The target is an SaV-like protein: MRKQTDAQAFVAERRTDYVRTFNTPHGEKVMADLAKFCRANESTFHPDPRVHAALEGRREVWLRLRQHMDLSDQELWALFGAPVHQPTQELP

The starting design is an 89-residue minibinder: MSKADIFAEYLRRARNLDLSDAELDEILKEMAEFALYLRDNSDGDSEEGDMNNAFYVILREIVLVDFYFRRGGESDDPELRALVRELAQ

The predicted pose of the binder on its target:
Amino acid sequence: MRKQTDAQAFVAERRTDYVRTFNTPHGEKVMADLAKFCRANESTFHPDPRVHAALEGRREVWLRLRQHMDLSDQELWALFGAPVHQPTQELP
Amino acid sequence: MSKADIFAEYLRRARNLDLSDAELDEILKEMAEFALYLRDNSDGDSEEGDMNNAFYVILREIVLVDFYFRRGGESDDPELRALVRELAQ
Repeated sequence: MRKQTDAQAFVAERRTDYVRTFNTPHGEKVMADLAKFCRANESTFHPDPRVHAALEGRREVWLRLRQHMDLSDQELWALFGAPVHQPTQELP
Repeated sequence: MSKADIFAEYLRRARNLDLSDAELDEILKEMAEFALYLRDNSDGDSEEGDMNNAFYVILREIVLVDFYFRRGGESDDPELRALVRELAQ
């Protein structure tokens, strides 16, 4: 039972690494390049099925990064007030 | 040259969808080597180590995605295959 607390601390450390890296002037530029590379705001369609699948895979990388950064936004909300949507693993 | 500059250069090169198989394999090999360097230098209780780990996680995913989808998970380059196997662990 107490082992969930250790796992929660580990996850919080990982989120901090991402925020520290990407919430910087250099990190924001990398995030912009990543968004373009991953087609975050563009269609992933391509007539070659192999290229289409690769573009879909790249977007999954972007979504995963966004998930880590969203947890960082949750920490900022904790400083001003607590939003409720933070964990997808609320079922202990 | 900063890690962010190196990372951005690889993204720019790899974004080109018209690369030959040989050109793609070369870029993926360089990216994989850089990713493993970042992983191997992400230990220690330091801010630089934490940044290396964050860059590693993302670069690893990019290499695996392009290798499996663009190359069909195949290459004649045994060094690239070994690097990809190391990353996939």

The site on the target is mostly helical. It offers nonpolar surface at Tyr18, Phe22, Val30, Leu34, Phe37, Val61 and Leu65, and a stretch of small residues at Ala53, Ala54 and Gly57. Its charged residues include Asp17, Asp33, Arg14, Arg39, Arg58 and Arg64.

All structures and changes in binding here are computed, not measured. Each design is made from the best so far, called the baseline, and compared with it. Mutations are always in the binder, and the residues they contact belong to the target.

We begin with D50G, in helix 3. The starting design has no reliable bound pose, so Asp50 has no contacts to read. With this mutation, the target is predicted to find the binder a far tighter partner, and it becomes the baseline. Gly50 only grazes target Asp17 and Thr21, so the benefit may come from removing a negative charge near Asp17.

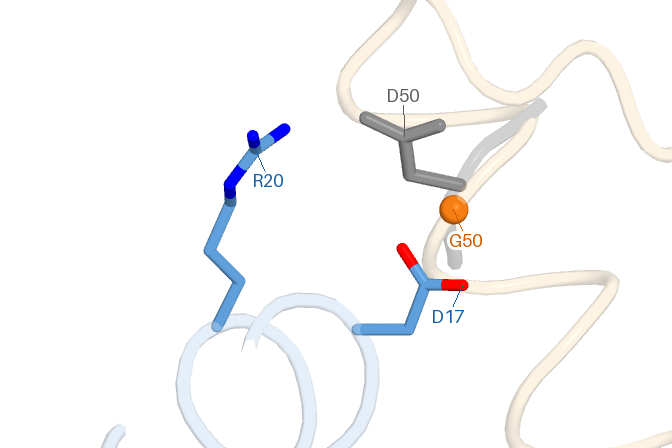
D50G near target Asp17 and Arg20, with the old side chain gray, the new residue orange and target residues blue. The close-ups each come from a single predicted structure, whose polar contacts are dashed; the text counts only contacts that most of the models share.

M51R/I62V changes binder Met51, which rests on target Thr21, and Ile62, which lies against target Phe37. In prediction, this design falls far short of the baseline and yields no dependable pose. Added charge or lost nonpolar packing could be responsible, and the pair cannot separate them.

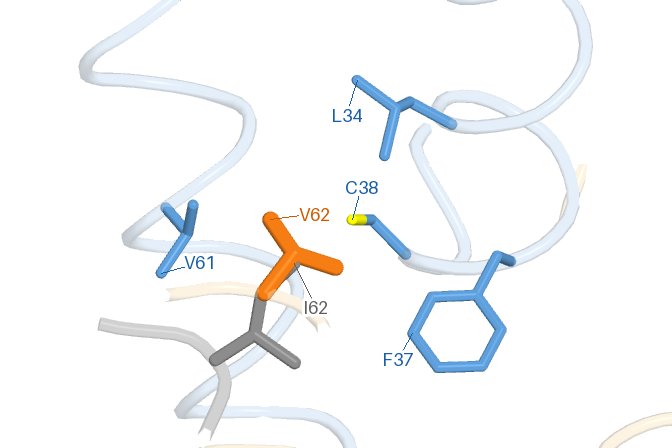
I62V with target Leu34, Phe37, Cys38 and Val61.

F69V replaces a helix 3 ring that covers target Ala53 and Ala54. The computed verdict is a much worse binder, with no settled placement. Alanines leave a shallow surface, which a broad ring can probably cover and a short valine cannot.

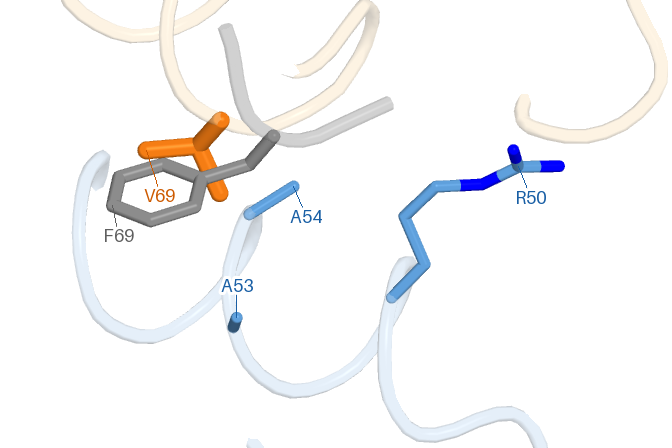
F69V with target Arg50, Ala53 and Ala54.

V57S alters a helix 3 valine that only brushes target Arg14 and Tyr18. With serine here, the target is expected to gain a tighter partner, and the mutation is carried forward. Ser57 sits against Tyr18. A polar side chain may suit the neighboring arginine and tyrosine better than a branched hydrocarbon does.

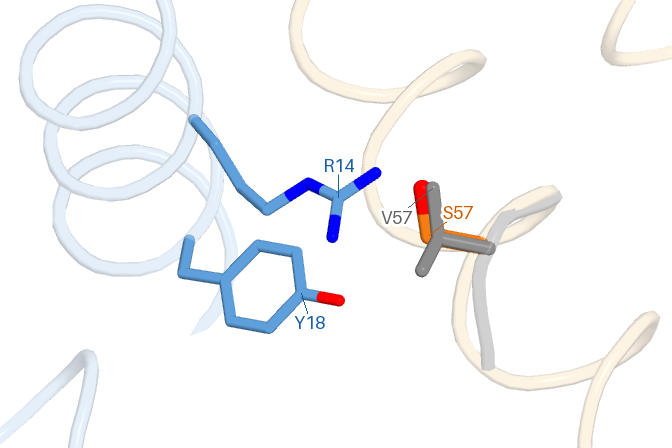
V57S with target Arg14 and Tyr18.

R15D/S57N changes that serine on Tyr18 together with binder Arg15, which leans on target Phe37 from helix 1. The design outperforms the baseline in prediction and replaces it. Asp15 keeps the Phe37 contact and forms salt bridges with target Arg39 and Arg58, while Asn57 touches Tyr18 and Arg14 and hydrogen-bonds to the latter. Elsewhere, binder Ala4 meets target His26 and binder Leu17 leaves target Leu55. Both mutations plausibly complement the arginines, but neither can claim the credit alone.

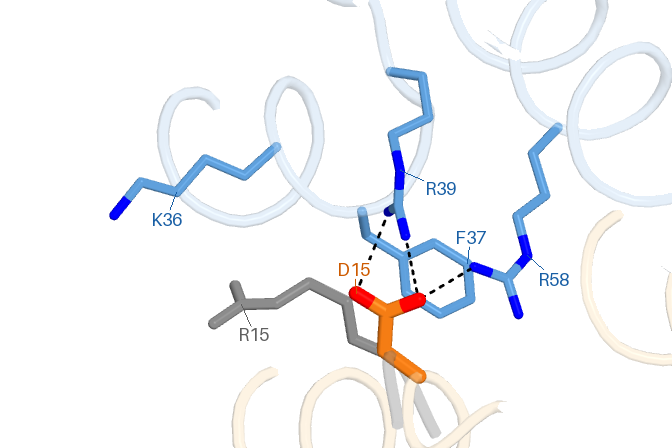
R15D with target Lys36, Phe37, Arg39 and Arg58.

G50Q puts a side chain where glycine skims target Asp17 and Thr21. The prediction reads as neutral, so glycine stays. Gln50 contacts Asp17 and hydrogen-bonds to target Arg20, and binder Phe55 reaches target Val30. Extra contacts apparently matter less here than the absence of aspartate.

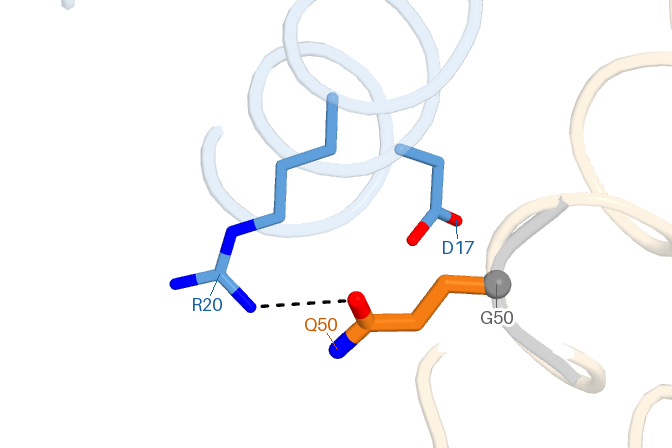
G50Q with target Asp17 and Arg20.

A8N/L11M lies in helix 1, where Ala8 scarcely reaches target Asp33 and Leu11 nestles against Asp33, Leu34 and Phe37. The target is predicted to find this an essentially unchanged partner. Asn8 grazes Val30 and Asp33, Met11 keeps only Phe37, and binder Ala4 leaves His26. The lost contacts seem dispensable or compensated.

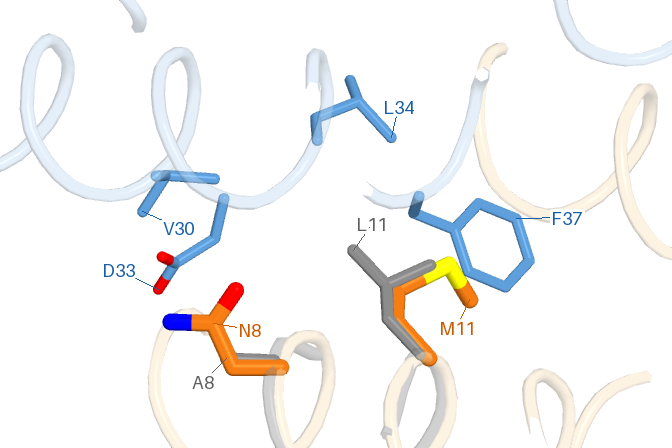
A8N/L11M with target Val30, Asp33, Leu34 and Phe37.

M51T shortens the side chain resting on target Thr21. As modelled, the binder performs like the baseline. Thr51 hardly reaches Thr21 and binder Asn57 loses its hydrogen bond to Arg14, suggesting that neither interaction is essential.

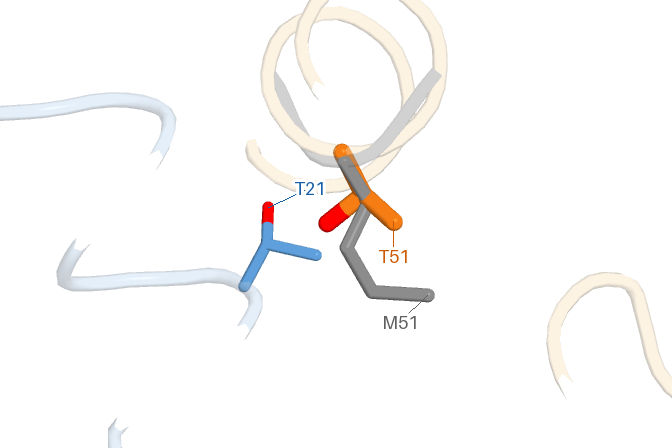
M51T with target Thr21.

A14V enlarges a helix 1 alanine that touches target Phe37 and hydrogen-bonds through its backbone to target Arg58. The expected effect on binding is neutral. Val14 retains Phe37 without the hydrogen bond, and binder Leu11 parts from Asp33. There seems to be room for a little bulk, but no reward.

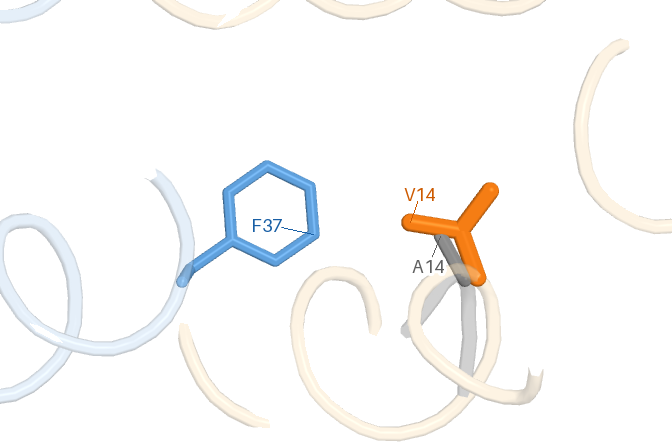
A14V with target Phe37.

I58F/E61D changes the middle of helix 3. Ile58 sits among target Tyr18, Leu34 and Leu65, while Glu61 touches target Val61 and forms a salt bridge with Arg64. With both mutations, the target is predicted to find a looser partner. Asp61 keeps both interactions, but Phe58 trades Tyr18 and Leu65 for Cys38 and Val61. Binder Ala4 and Leu11 lose contacts, and binder Arg60 approaches the like charges of Arg14 and Arg64. The larger ring may be shifting how the binder sits.

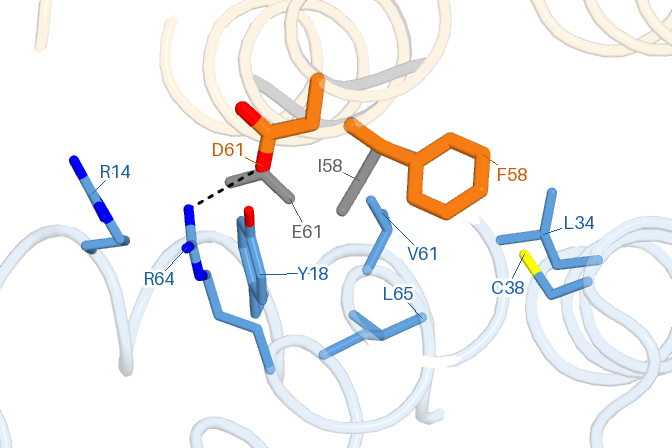
I58F/E61D with target Tyr18, Leu34, Cys38, Val61, Arg64 and Leu65.

V65W replaces a helix 3 valine fitted against target Ala54, Gly57 and Arg58. Its computed binding falls far below the baseline's. Trp65 retains only Gly57, and binder Asn57 no longer packs against Arg14. Glycine lets helices approach closely, and tryptophan probably wedges them apart.

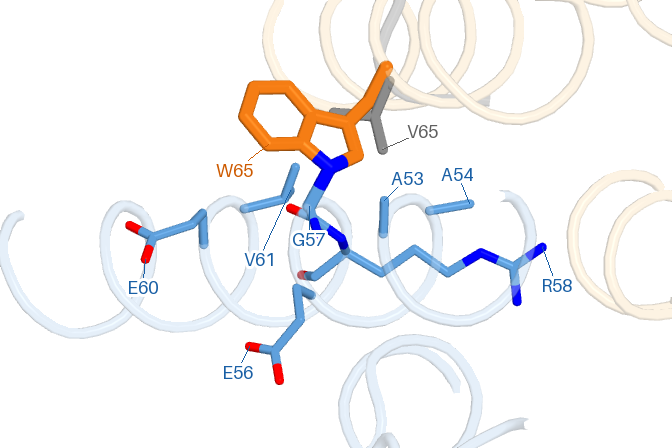
V65W with target Ala53, Ala54, Gly57, Arg58 and Val61.

R70D reverses the charge of a residue that lies on target Ala54, near the positive Arg58. This registers as a neutral change in predicted binding. Asp70 merely brushes target Arg50, Val51 and Ala54, binder Arg71 nears Arg50, and Ala4 leaves His26. Any relief from repulsion may be offset by lost packing and the new meeting of like charges.

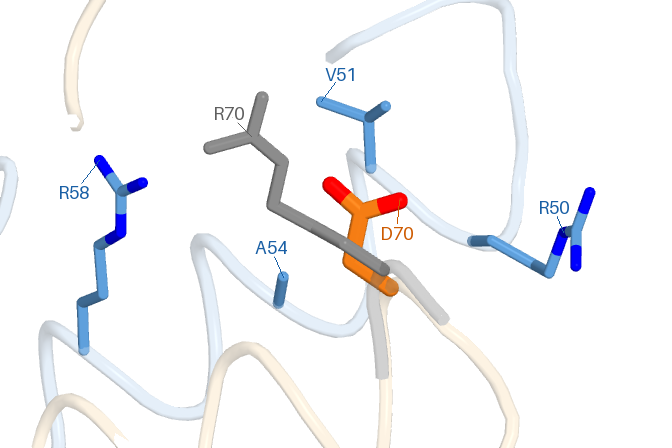
R70D with target Arg50, Val51, Ala54 and Arg58.

D15W/N53E replaces Asp15, which touches target Phe37 and pairs with Arg39 and Arg58, and Asn53, which hydrogen-bonds to target Asp17. The target is expected to hold this partner more loosely. Trp15 rests on Lys36 instead, with no salt bridges, and Glu53 meets Asp17 without the hydrogen bond. Losing the charge pairs and placing acid beside acid could each contribute.

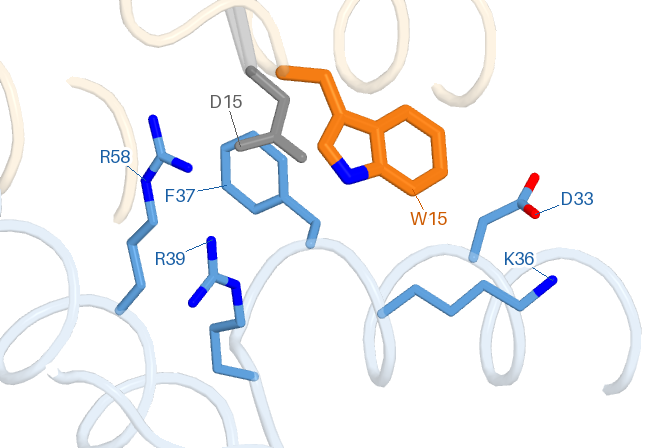
D15W with target Asp33, Lys36, Phe37, Arg39 and Arg58.

F69Y adds a hydroxyl to the ring over target Ala53 and Ala54. The binder is predicted to match the baseline. Tyr69 covers the same alanines, and set beside the valine result, this suggests that the ring is what counts.

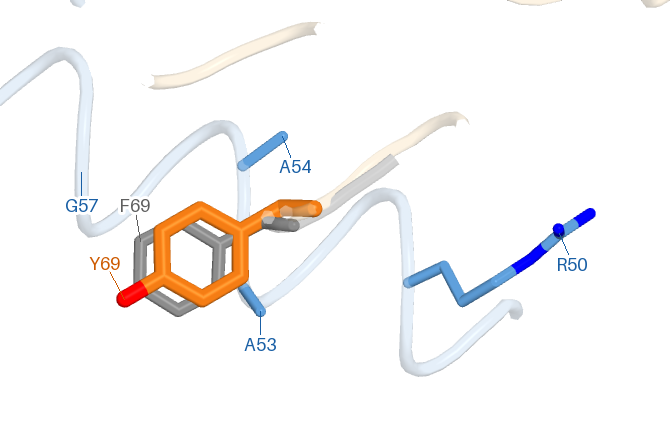
F69Y with target Arg50, Ala53, Ala54 and Gly57.

I62E puts an acid in place of the isoleucine against target Phe37. The prediction marks it as a far worse binder, and no trustworthy pose emerges. Burying a carboxylate on nonpolar surface probably costs its hydration and returns little, even with target Arg58 nearby.

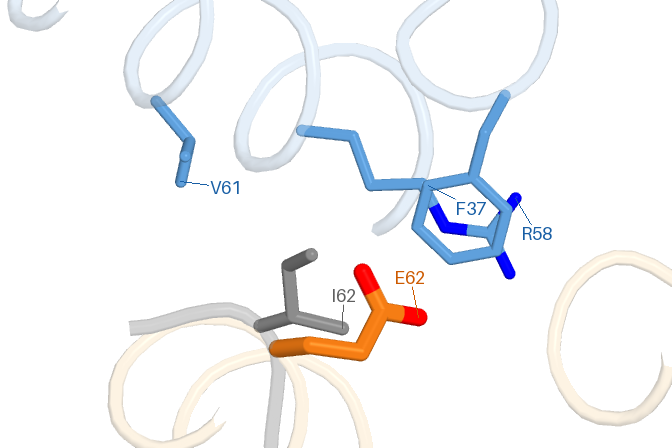
I62E laid onto the baseline's pose, with target Phe37, Arg58 and Val61.

A54Q/E61Q changes binder Ala54, tucked against target Asp17, Tyr18 and Thr21, and Glu61, the partner of target Val61 and Arg64. With these glutamines, the target is predicted to find a far looser partner. Gln54 loses Thr21 and Gln61 loses the salt bridge. Binder Ala14 and Asn53 give up their hydrogen bonds, and Phe55 moves from target Phe22 to Val30. Such scattered changes suggest crowding at position 54, though that mutation is not tested alone.

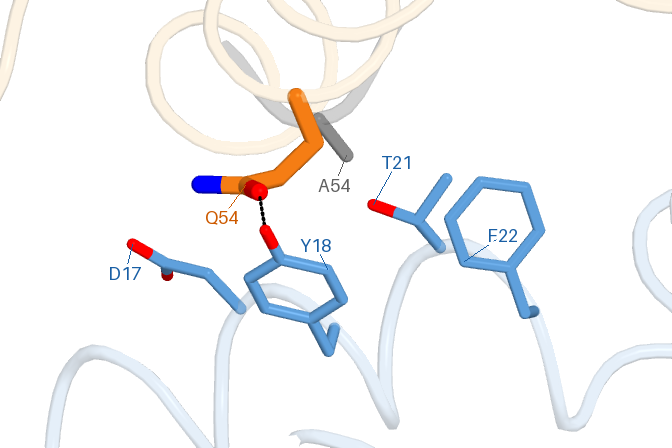
A54Q with target Asp17, Tyr18, Thr21 and Phe22.

E61R reverses the charge of the glutamate that lies on target Val61 and pairs with Arg64. Modelled binding stays level with the baseline. Arg61 sits near the like charges of target Arg14 and Arg64, while binder Ala4 leaves His26 and Val65 leaves Arg58. The contacts do not explain this tolerance.

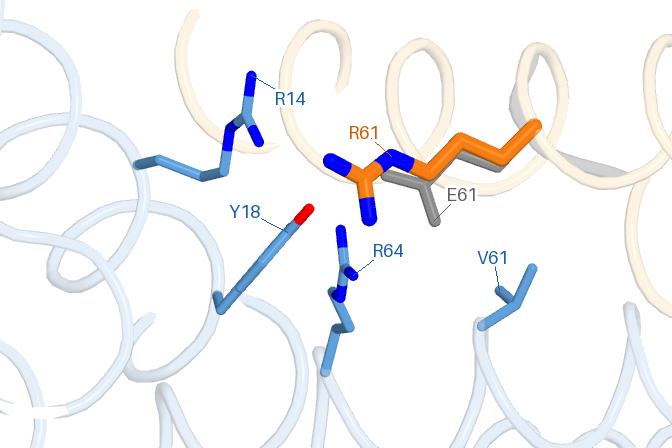
E61R with target Arg14, Tyr18, Val61 and Arg64.

N53H/I58D changes the asparagine bonded to target Asp17 and the isoleucine among target Tyr18, Leu34 and Leu65. The computed result is a much poorer binder, with no credible pose. A charge in that hydrophobic pocket is the likelier cause, although His53 may contribute.

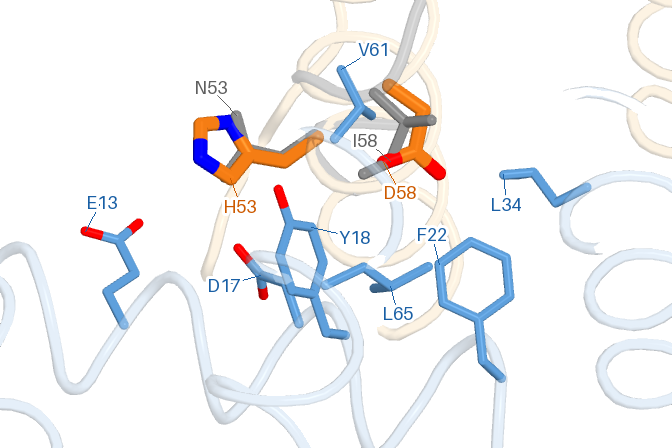
N53H/I58D laid onto the baseline's pose, with target Asp17, Tyr18, Phe22, Leu34, Val61 and Leu65.

E61D, now alone, shortens the acid that contacts target Val61 and Arg64. The target is predicted to find its partner about unchanged. Asp61 keeps Val61 but loses the salt bridge, and binder Asn57 stops packing against Arg14. The bridge thus appears dispensable, and the earlier decline with I58F/E61D points toward Phe58.

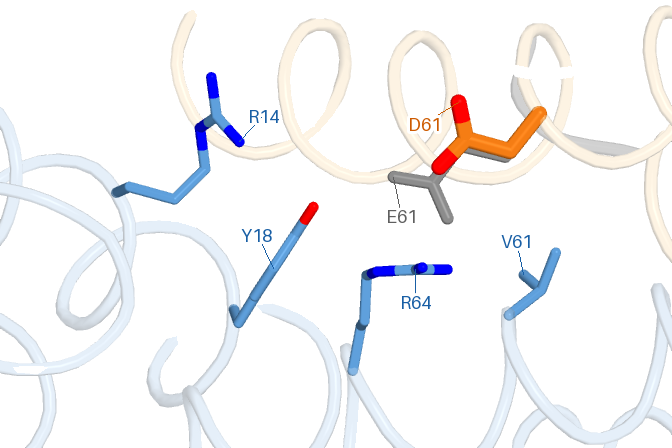
E61D with target Arg14, Tyr18, Val61 and Arg64.

The best design overall carries R15D/D50G/V57N relative to the start, and is predicted to bind far better, with a confidently modelled interface: MSKADIFAEYLRRADNLDLSDAELDEILKEMAEFALYLRDNSDGDSEEGGMNNAFYNILREIVLVDFYFRRGGESDDPELRALVRELAQ

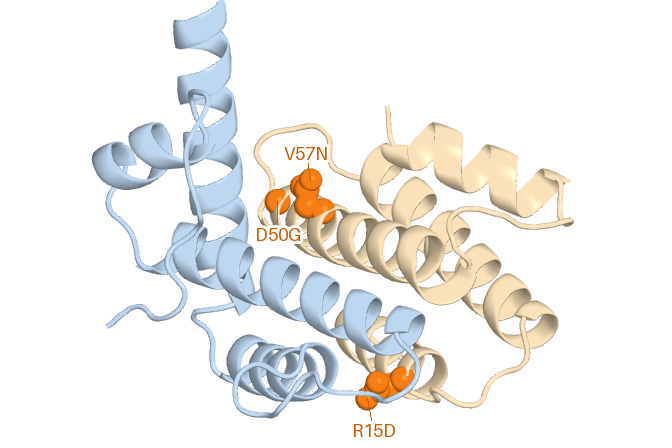
The final complex, with the target pale blue, the binder pale orange and side chains that differ from the start as orange spheres.

The predictions favor a binder whose helix 3 fits the target's nonpolar surface closely, supported by Phe7, Leu11 and Ala14 of helix 1. Isoleucine suits binder position 58, among target Tyr18, Leu34 and Leu65, and position 62, against Phe37. Position 65 favors compact valine, position 54 probably needs to stay small, and position 69 favors an aromatic ring over the target's alanines.

Around this core, the favored design has aspartate at binder position 15 facing target Arg39 and Arg58, a small polar residue at 57 beside Arg14 and Tyr18, and an uncharged residue at 50 near Asp17. Keeping Asn53 is prudent, though it is only changed in pairs. Positions 8, 11, 14, 61 and 70 tolerate some variation, and 51 accepts threonine. The predictions argue against acids in the hydrophobic core or beside target Asp17, bulk where the helices meet closely, and loss of the ring at 69.